# Edits to a minibinder against a DUF4286 family protein

The target is a DUF4286 family protein from an unclassified Dysgonomonas.

Target sequence: MFIYNTTFHIDDDILDDGLVFLKKVYIPQALVSGELYEARLSFIHHQHEESGSSFSLQFRTQSVEDLNNWAQTDGFILQQKMVELFGNKMTGFNTLLEEIDFYK

Starting binder sequence: RPQIYEFYFEVLGRRIRAQAWSADIGSDPRLELVEARRIDDEGTYLARFRLYYRDLRGRRRVKTLYSLFRLR

In silico complex, binder last:
């Protein structure tokens, strides 16, 4: 079980459009194949040194193979759309975590 | 055309693979882990990074990037 996190930095002048894109386009399309599931979008409050806003978007995935398949298909398309719409005003940063142990 | 750059770092004994992308990354990217701190009782960490790179015009740029991850 893995957590796929993408952090988006969105410049102030496109903040509303960027959030609409994440909520109405990115997340719905990312969930279509079922390779990613359980989307969680969070605002990051620690950004006070620079302009813009940062958001964390997390999904669960069952395996690295599922993530890779998604990245080559839906992930590639979504990244292309984001670059076309927002250029350098929106930046992404992806991390992958493996859940190794569960303690209650 | 956006280039995806892959980095590895270690947080609390866990190796984490990270990827960064932006439309304006031209060359010479370097990722620095600035801090990682726990933000809830369930072991969620907020990591703060600085991404250094040259843009498509060769100018040096710095961006602050965050990641959330769960550790035990």
């Amino acid at each position: 079980m893995f957590i796929y996190n993408t952090t988006f930095h969105i410049d102030d002048d496109i903040l509303d459009d960027g959030l609409v894109f994440l909520k109405k386009v990115y997340i719905p399309q990312a969930l279509v194949s079922g390779e990613l599931y359980e989307a969680r979008l969070s605002f990051i409050h620690h950004q006070h040194e620079e302009s813009g806003s940062s958001f964390s978007l997390q999904f669960r995935t069952q395996s690295v193979e599922d993530l890779n398949n998604w990245a080559q298909t839906d992930g590639f398309i979504l990244q292309q759309k984001m670059v076309e719409l927002f250029g350098n005003k929106m930046t992404g940063f992806n991390t992958l975590l493996e859940e190794i142990d569960f303690y209650k | 055309r956006p280039q995806i750059y892959e980095f590895y770092f270690e947080v609390l004994g866990r190796r984490i693979r990270a990827q960064a992308w932006s439309a304006d990354i031209g060359s010479d990217p370097r990722l620095e882990l600035v801090e990682a701190r726990r933000i809830d009782d369930e072991g969620t960490y907020l990591a703060r990074f600085r991404l250094y790179y040259r843009d498509l015009r060769g100018r040096r740029r710095v961006k602050t990037l965050y990641s959330l991850f769960r550790l035990r």

All structures and outcomes here are computed predictions rather than measurements.

## Pro2→Val + Trp21→Phe

This mutant is predicted to be beneficial and becomes the running best. The starting binder cannot be placed reliably on the target, whereas the mutant can. Binder Val2, in a loop, rests against the target's helical residues Gln80 and Val83. Phe21, on the binder's second strand, meets target Gln79, Met82 and Gly92, and pairs with Gly92 through a backbone hydrogen bond. Both nonpolar side chains plausibly suit this patch, but their contributions cannot be separated.

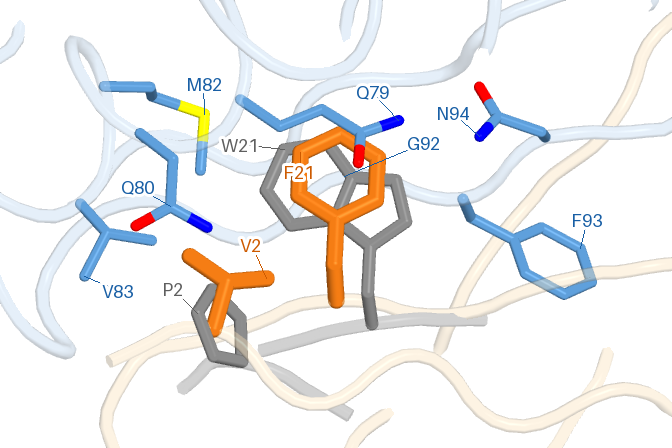
Pro2→Val + Trp21→Phe near target Gln79, Gln80, Met82, Val83 and Gly92, with old side chains gray, new ones orange and target residues blue. The close-ups each come from a single predicted structure, whose polar contacts are dashed; the text follows the consensus of the predictions, so the two can differ.

## Arg15→Trp + Ser67→Met

The pair is expected to hurt, and the running best stands. Binder Arg15 pairs its backbone with target Glu98 and lies against Ile100, while Ser67, on the binder's fifth strand, hydrogen-bonds to target Thr95. The mutant has no dependable binding mode. Losing a positive charge near Glu98, or replacing a small hydroxyl with a longer nonpolar chain, could be responsible.

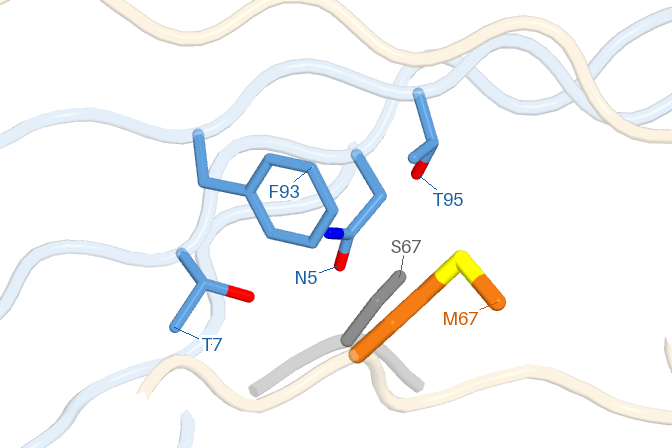
Ser67→Met beside target Asn5, Thr7, Phe93 and Thr95.

## Asp24→Leu + Leu68→His

This mutant is far inferior by the score and is dropped. In the running best, binder loop residue Asp24 touches target Asn88, and Leu68 sits against target Ser56 while its backbone hydrogen-bonds to Gln58. After the edits, the binder's placement is uncertain. Leucine may be a poor partner for the polar Asn88, or histidine may fit badly where an aliphatic side chain lay.

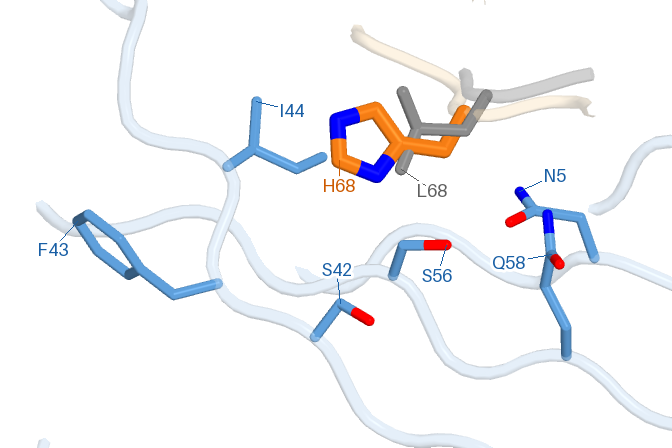
Leu68→His with target Asn5, Ile44, Ser56 and Gln58.

## Ala18→Ser + Asp24→Gly

These edits are predicted to be deleterious and are not kept. Ser18, on the binder's second strand, still meets target Phe93 as alanine did, but Gly24 only grazes target Asn88. Binder Ser67 also stops packing against target Thr95. A hydroxyl may suit the aromatic ring less well than a plain methyl group, and glycine removes a side chain while probably loosening the loop.

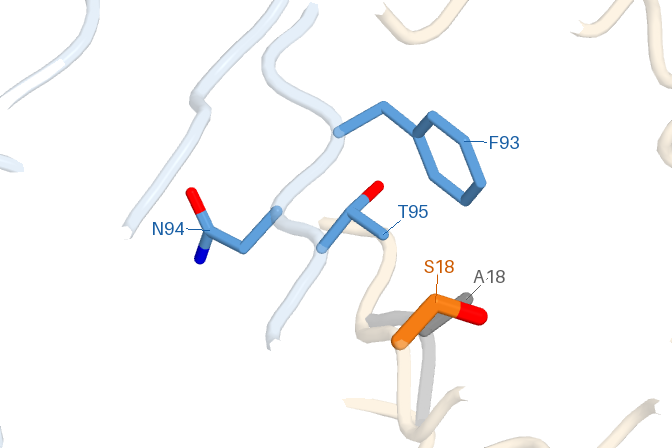
Ala18→Ser next to target Phe93, Asn94 and Thr95.

## Asp24→Thr + Thr64→Arg

The combination is predicted to be severely damaging, so the running best is unchanged. Binder Asp24 contacts target Asn88, and Thr64, on the fifth strand, hydrogen-bonds to target Glu50. The mutant cannot be positioned with confidence. Arginine might seem a natural partner for glutamate, but its long side chain may not reproduce threonine's short-range bond. The loss of Asp24 could equally be the cause.

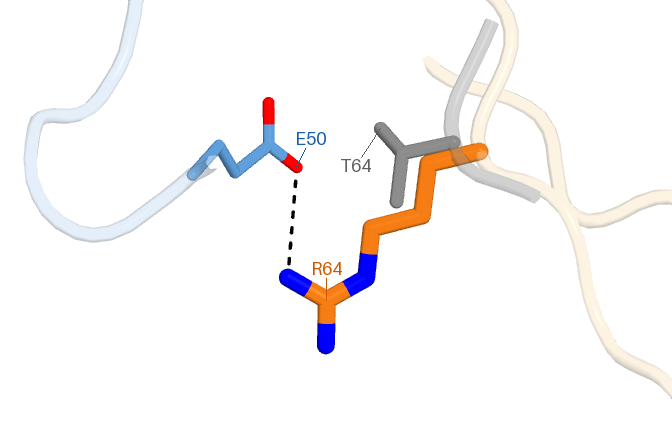
Thr64→Arg beside target Glu50.

## Ala20→Glu + Leu68→Ala

This mutant is expected to hurt considerably and is set aside. Binder Ala20 lies just within reach of target Gly92 and Phe93, and Leu68 covers target Ser56. No reliable complex emerges after the edits. Glutamate may push a bulky, charged group into a nonpolar space, while alanine at position 68 gives up most of leucine's packing surface.

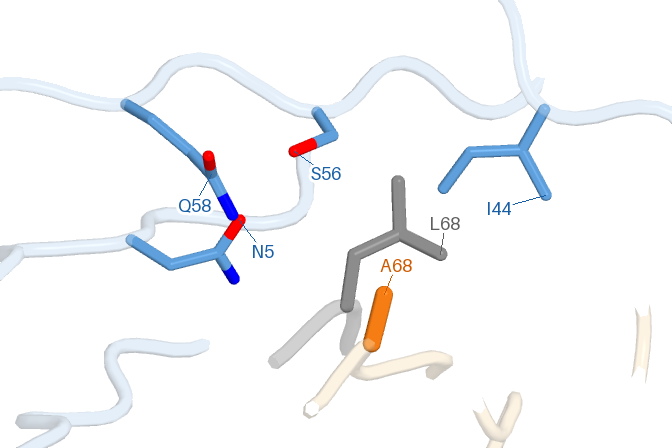
Leu68→Ala with target Asn5, Ile44, Ser56 and Gln58.

## Phe21→His + Leu46→Val

By the score, this mutant is inferior, and neither edit is retained. Binder Phe21 lies against target Gln79, Met82 and Gly92, and Leu46, on the fourth strand, against target Ile44 and His46. The mutant's docking is unresolved. Both replacements are smaller, and histidine is also more polar, so either could weaken nonpolar packing.

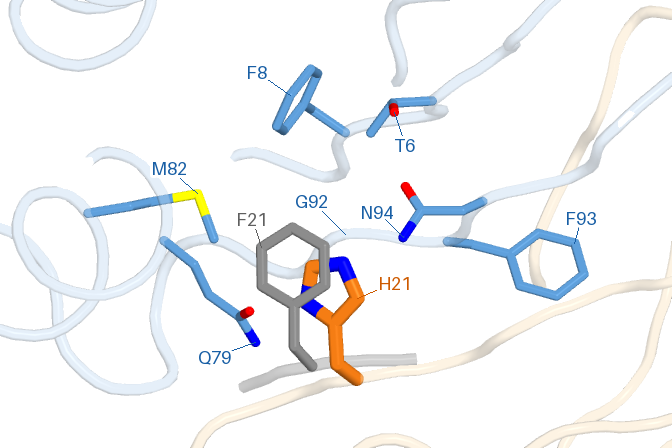
Phe21→His among target Thr6, Phe8, Gln79, Met82 and Gly92.

## Arg15→Glu + Leu31→Trp

The edits are predicted to be strongly deleterious and are discarded. Binder Arg15 runs alongside target Glu98 and Ile100, while Leu31, on the third strand, touches target Phe93. The mutant lacks a trustworthy pose. Glu15 would place one negative charge near another, and Trp31 may crowd Phe93, which already has several binder neighbors.

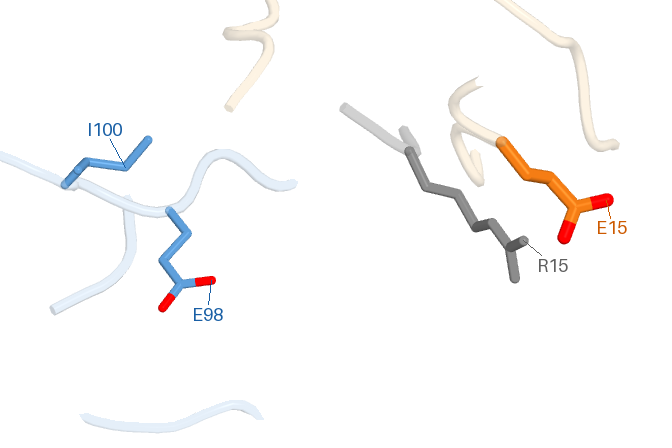
Arg15→Glu near target Glu98 and Ile100.

## Phe21→Leu + Arg48→Leu

This mutant is much inferior by the score, leaving the running best in place. The edits remove the binder's aromatic ring beside target Gln79, Met82 and Gly92, along with the fourth-strand arginine that hydrogen-bonds to target His48. The prediction no longer settles on a binding mode. Leucine may fill the first site less well, and its side chain cannot hydrogen-bond at the second.

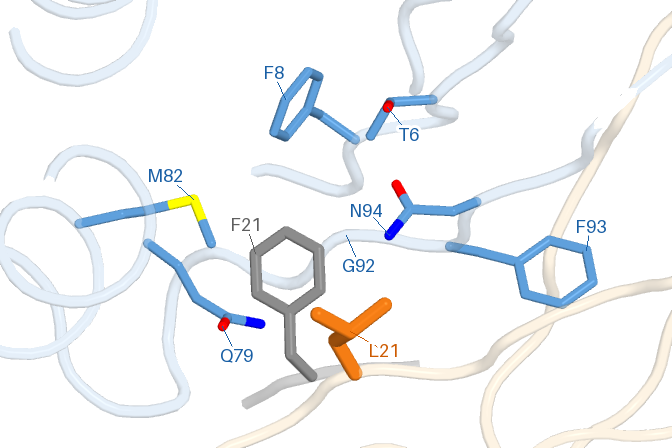
Phe21→Leu among target Thr6, Phe8, Gln79, Met82 and Gly92.

## Ala20→Gly + Leu65→Ala

Together these are expected to hurt badly, and they are not carried forward. Binder Ala20 brushes target Gly92 and Phe93, and Leu65, on the fifth strand, leans on Phe93. With both trimmed, the binder has no clear position on the target. The edits probably leave a gap around the aromatic ring, and glycine may also destabilize the second strand.

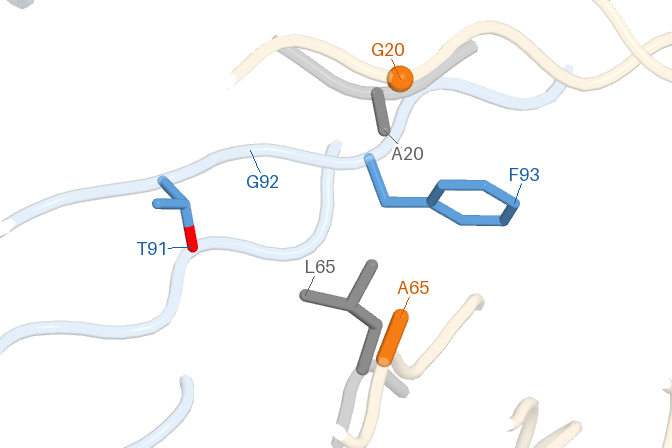
Ala20→Gly + Leu65→Ala beside target Thr91, Gly92 and Phe93.

## Phe21→Trp + Ser22→Asp

The mutant is predicted to be damaging, and the running best holds. Binder Phe21 occupies the patch at target Gln79, Met82 and Gly92, and Ser22, in the following loop, touches target Thr91. The edited binder is not placed reliably. A charge beside Thr91 may be unfavorable, or the larger ring may not suit this background, and the pairing leaves the question open.

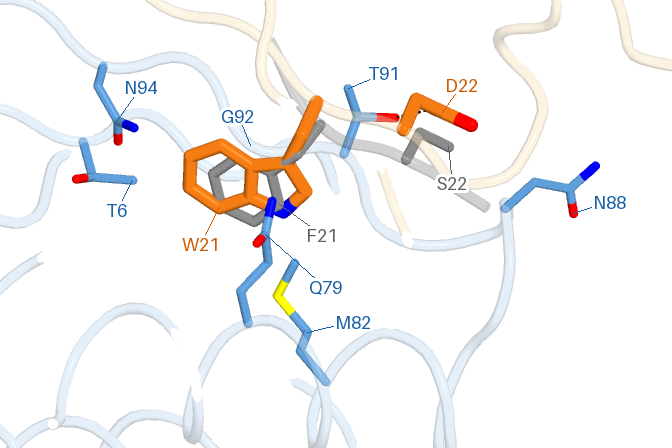
Phe21→Trp + Ser22→Asp near target Gln79, Met82, Asn88, Thr91 and Gly92.

## Val2→Pro + Tyr66→Arg

This pair is predicted to be highly deleterious and is rejected. Binder Val2 contacts target Gln80 and Val83. Tyr66, on the fifth strand, lies against target Ile44, His46 and Gln47, hydrogen-bonds to the backbone of His48, and bonds to Thr7 through its own backbone. The mutant yields no credible docking. Arginine probably cannot match the ring's broad contact, although restoring the starting proline may also contribute.

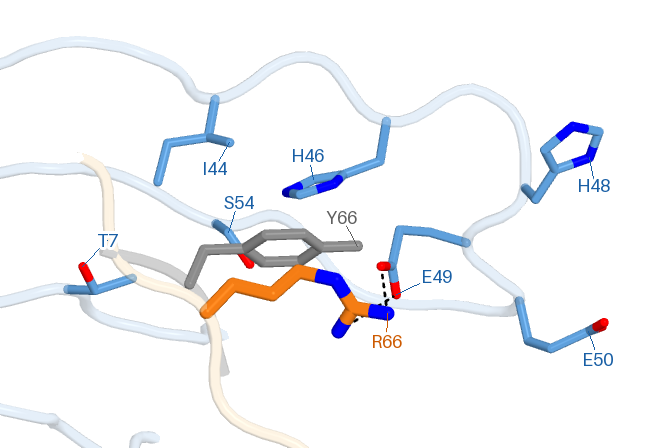
Tyr66→Arg with target Thr7, Ile44, His46 and His48.

## Ile16→Phe + Ser22→Asn

This mutant is predicted to be highly advantageous and becomes the running best. Where binder Ser22 only touched target Thr91, Asn22 hydrogen-bonds to Thr91 and to the backbones of Asn88 and Met90. On the second strand, Phe16 keeps isoleucine's contact with target Leu97 but gives up Thr95, which binder Phe9 now meets. Binder Leu65 gains contact with Thr91, while Lys63 loses its hydrogen bond there.

Asparagine's neutral amide both donates and accepts hydrogen bonds, whereas the aspartate tried earlier cannot donate to backbone carbonyls. This network is a plausible source of the gain, but Phe16 may share the credit.

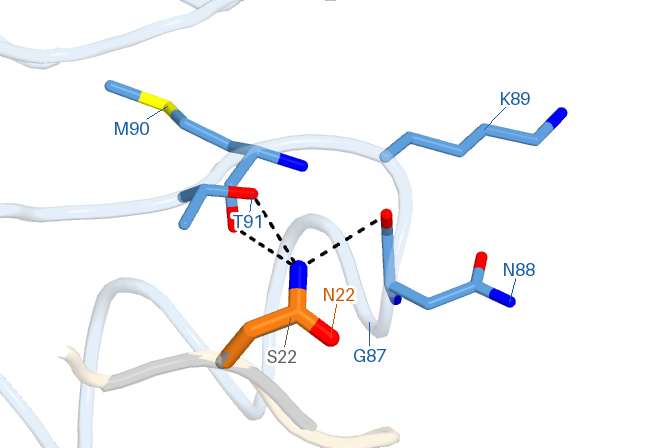
Ser22→Asn beside target Asn88, Met90 and Thr91.

## Phe21→Trp + Leu68→Ile

The mutant is superior by the score and takes over as the running best. Binder Trp21 keeps phenylalanine's contacts with target Gln79, Met82 and Gly92, including the backbone bond, and also reaches Thr6. Ile68 only skims target Asn5, Ser56 and Gln58, without leucine's backbone hydrogen bond. Binder Ile4 gains contact with Gln79, and Arg48 no longer packs against target His48.

The larger ring may fill its site more completely. However, Trp21 also appears in the starting design and in the Asp22 mutant, so any benefit seems to depend on the surrounding residues, and a role for Ile68 cannot be excluded.

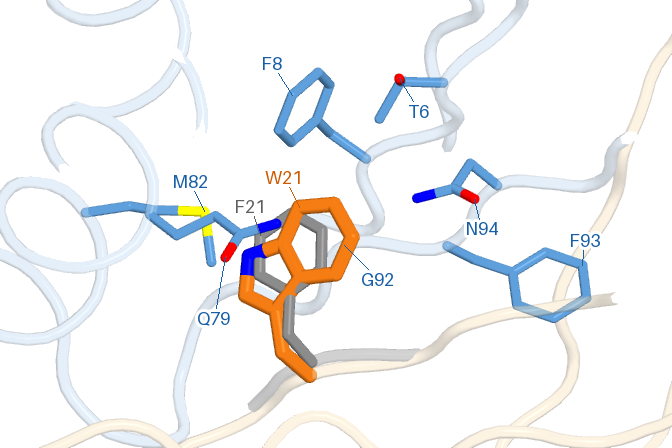
Phe21→Trp among target Thr6, Phe8, Gln79, Met82 and Gly92.

## Thr64→Pro + Ser67→Ala

These edits are expected to hurt and are not adopted. Binder Pro64 touches target His9 and Glu50 but lacks threonine's hydrogen bond to Glu50. Ala67 stays against target Phe93 and loses Thr95. Binder Arg48 regains target His48, and Lys63 forms a salt bridge with target Asp11. Against that, the backbone bond from binder Arg15 to target Glu98 disappears, as do contacts with target Gln80 and Leu97. Removing both hydroxyls, and putting proline in a strand, may shift the binder.

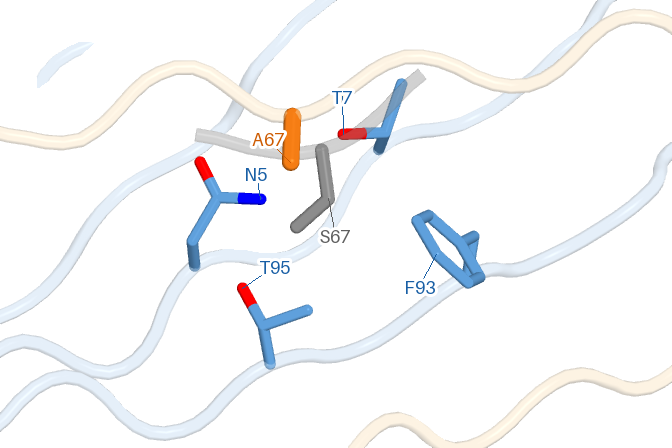
Ser67→Ala beside target Asn5, Thr7, Phe93 and Thr95.

## Phe9→Trp + Glu42→Arg

This mutant is predicted to be deleterious, so the running best remains. Phe9, on the binder's first strand, rests on target Thr95, which Trp9 hardly reaches. Binder loop position 42 makes no lasting target contact with either residue. The binder gains interactions with target Met90, Ile44 and His48 but loses packing against Gln80, Leu97 and Glu98. The bulkier ring may displace neighboring strands, and the contacts do not reveal what Arg42 contributes.

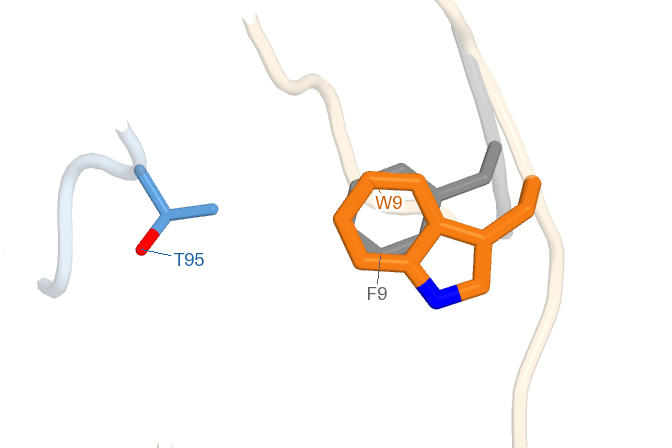
Phe9→Trp next to target Thr95.

## The best design and what the target favors

The best design carries Pro2→Val + Ile16→Phe + Ser22→Asn + Leu68→Ile, with the original Trp21 restored. It is far superior to the start by the score, and its interface is predicted with confidence.

Final binder sequence: RVQIYEFYFEVLGRRFRAQAWNADIGSDPRLELVEARRIDDEGTYLARFRLYYRDLRGRRRVKTLYSIFRLR

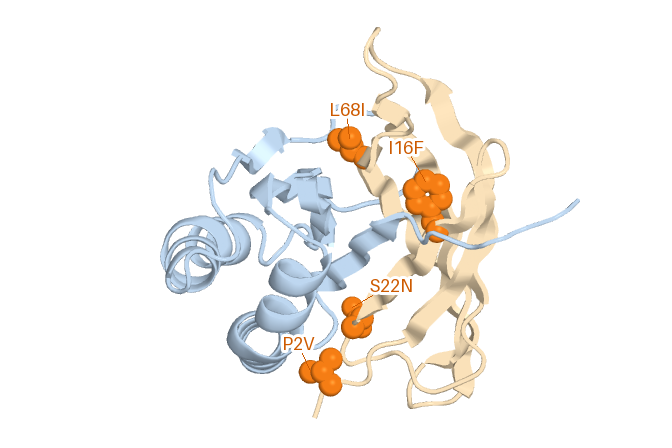
The whole final complex, with the target pale blue, the binder pale orange and side chains that differ from the start as orange spheres.

Because every mutant combines edits, individual preferences are inferences. The predictions favor a binder strand paired along the target's own, with backbone bonds from binder Arg15, Arg17, Gln19 and Trp21 to target Glu98, Leu96, Asn94 and Gly92, respectively. They favor a large aromatic at binder position 21 beside target Met82, with Val2 and Ile4 against the same helix. Target Phe93 is best surrounded by nonpolar binder residues, namely Ala18, Leu31, Phe49 and Leu65. Binder Phe9 covers target Thr95, Phe16 covers Leu96 and Leu97, and Tyr66 covers Ile44 and His46.

Among polar contacts, the predictions favor a neutral amide at binder position 22 for the target's Asn88 to Thr91 segment, and small hydroxyls at 64 and 67 for target Glu50 and Thr95. Salt bridges join binder Arg15 to target Glu98 and binder Glu10 to target Lys104.

The less favored mutants suggest avoiding acidic residues at binder positions 15, 20 and 22, smaller side chains at 21 and 65, and tryptophan at 9 and 31. They also argue for keeping Asp24, Tyr66, both hydroxyls and a branched aliphatic residue at position 68.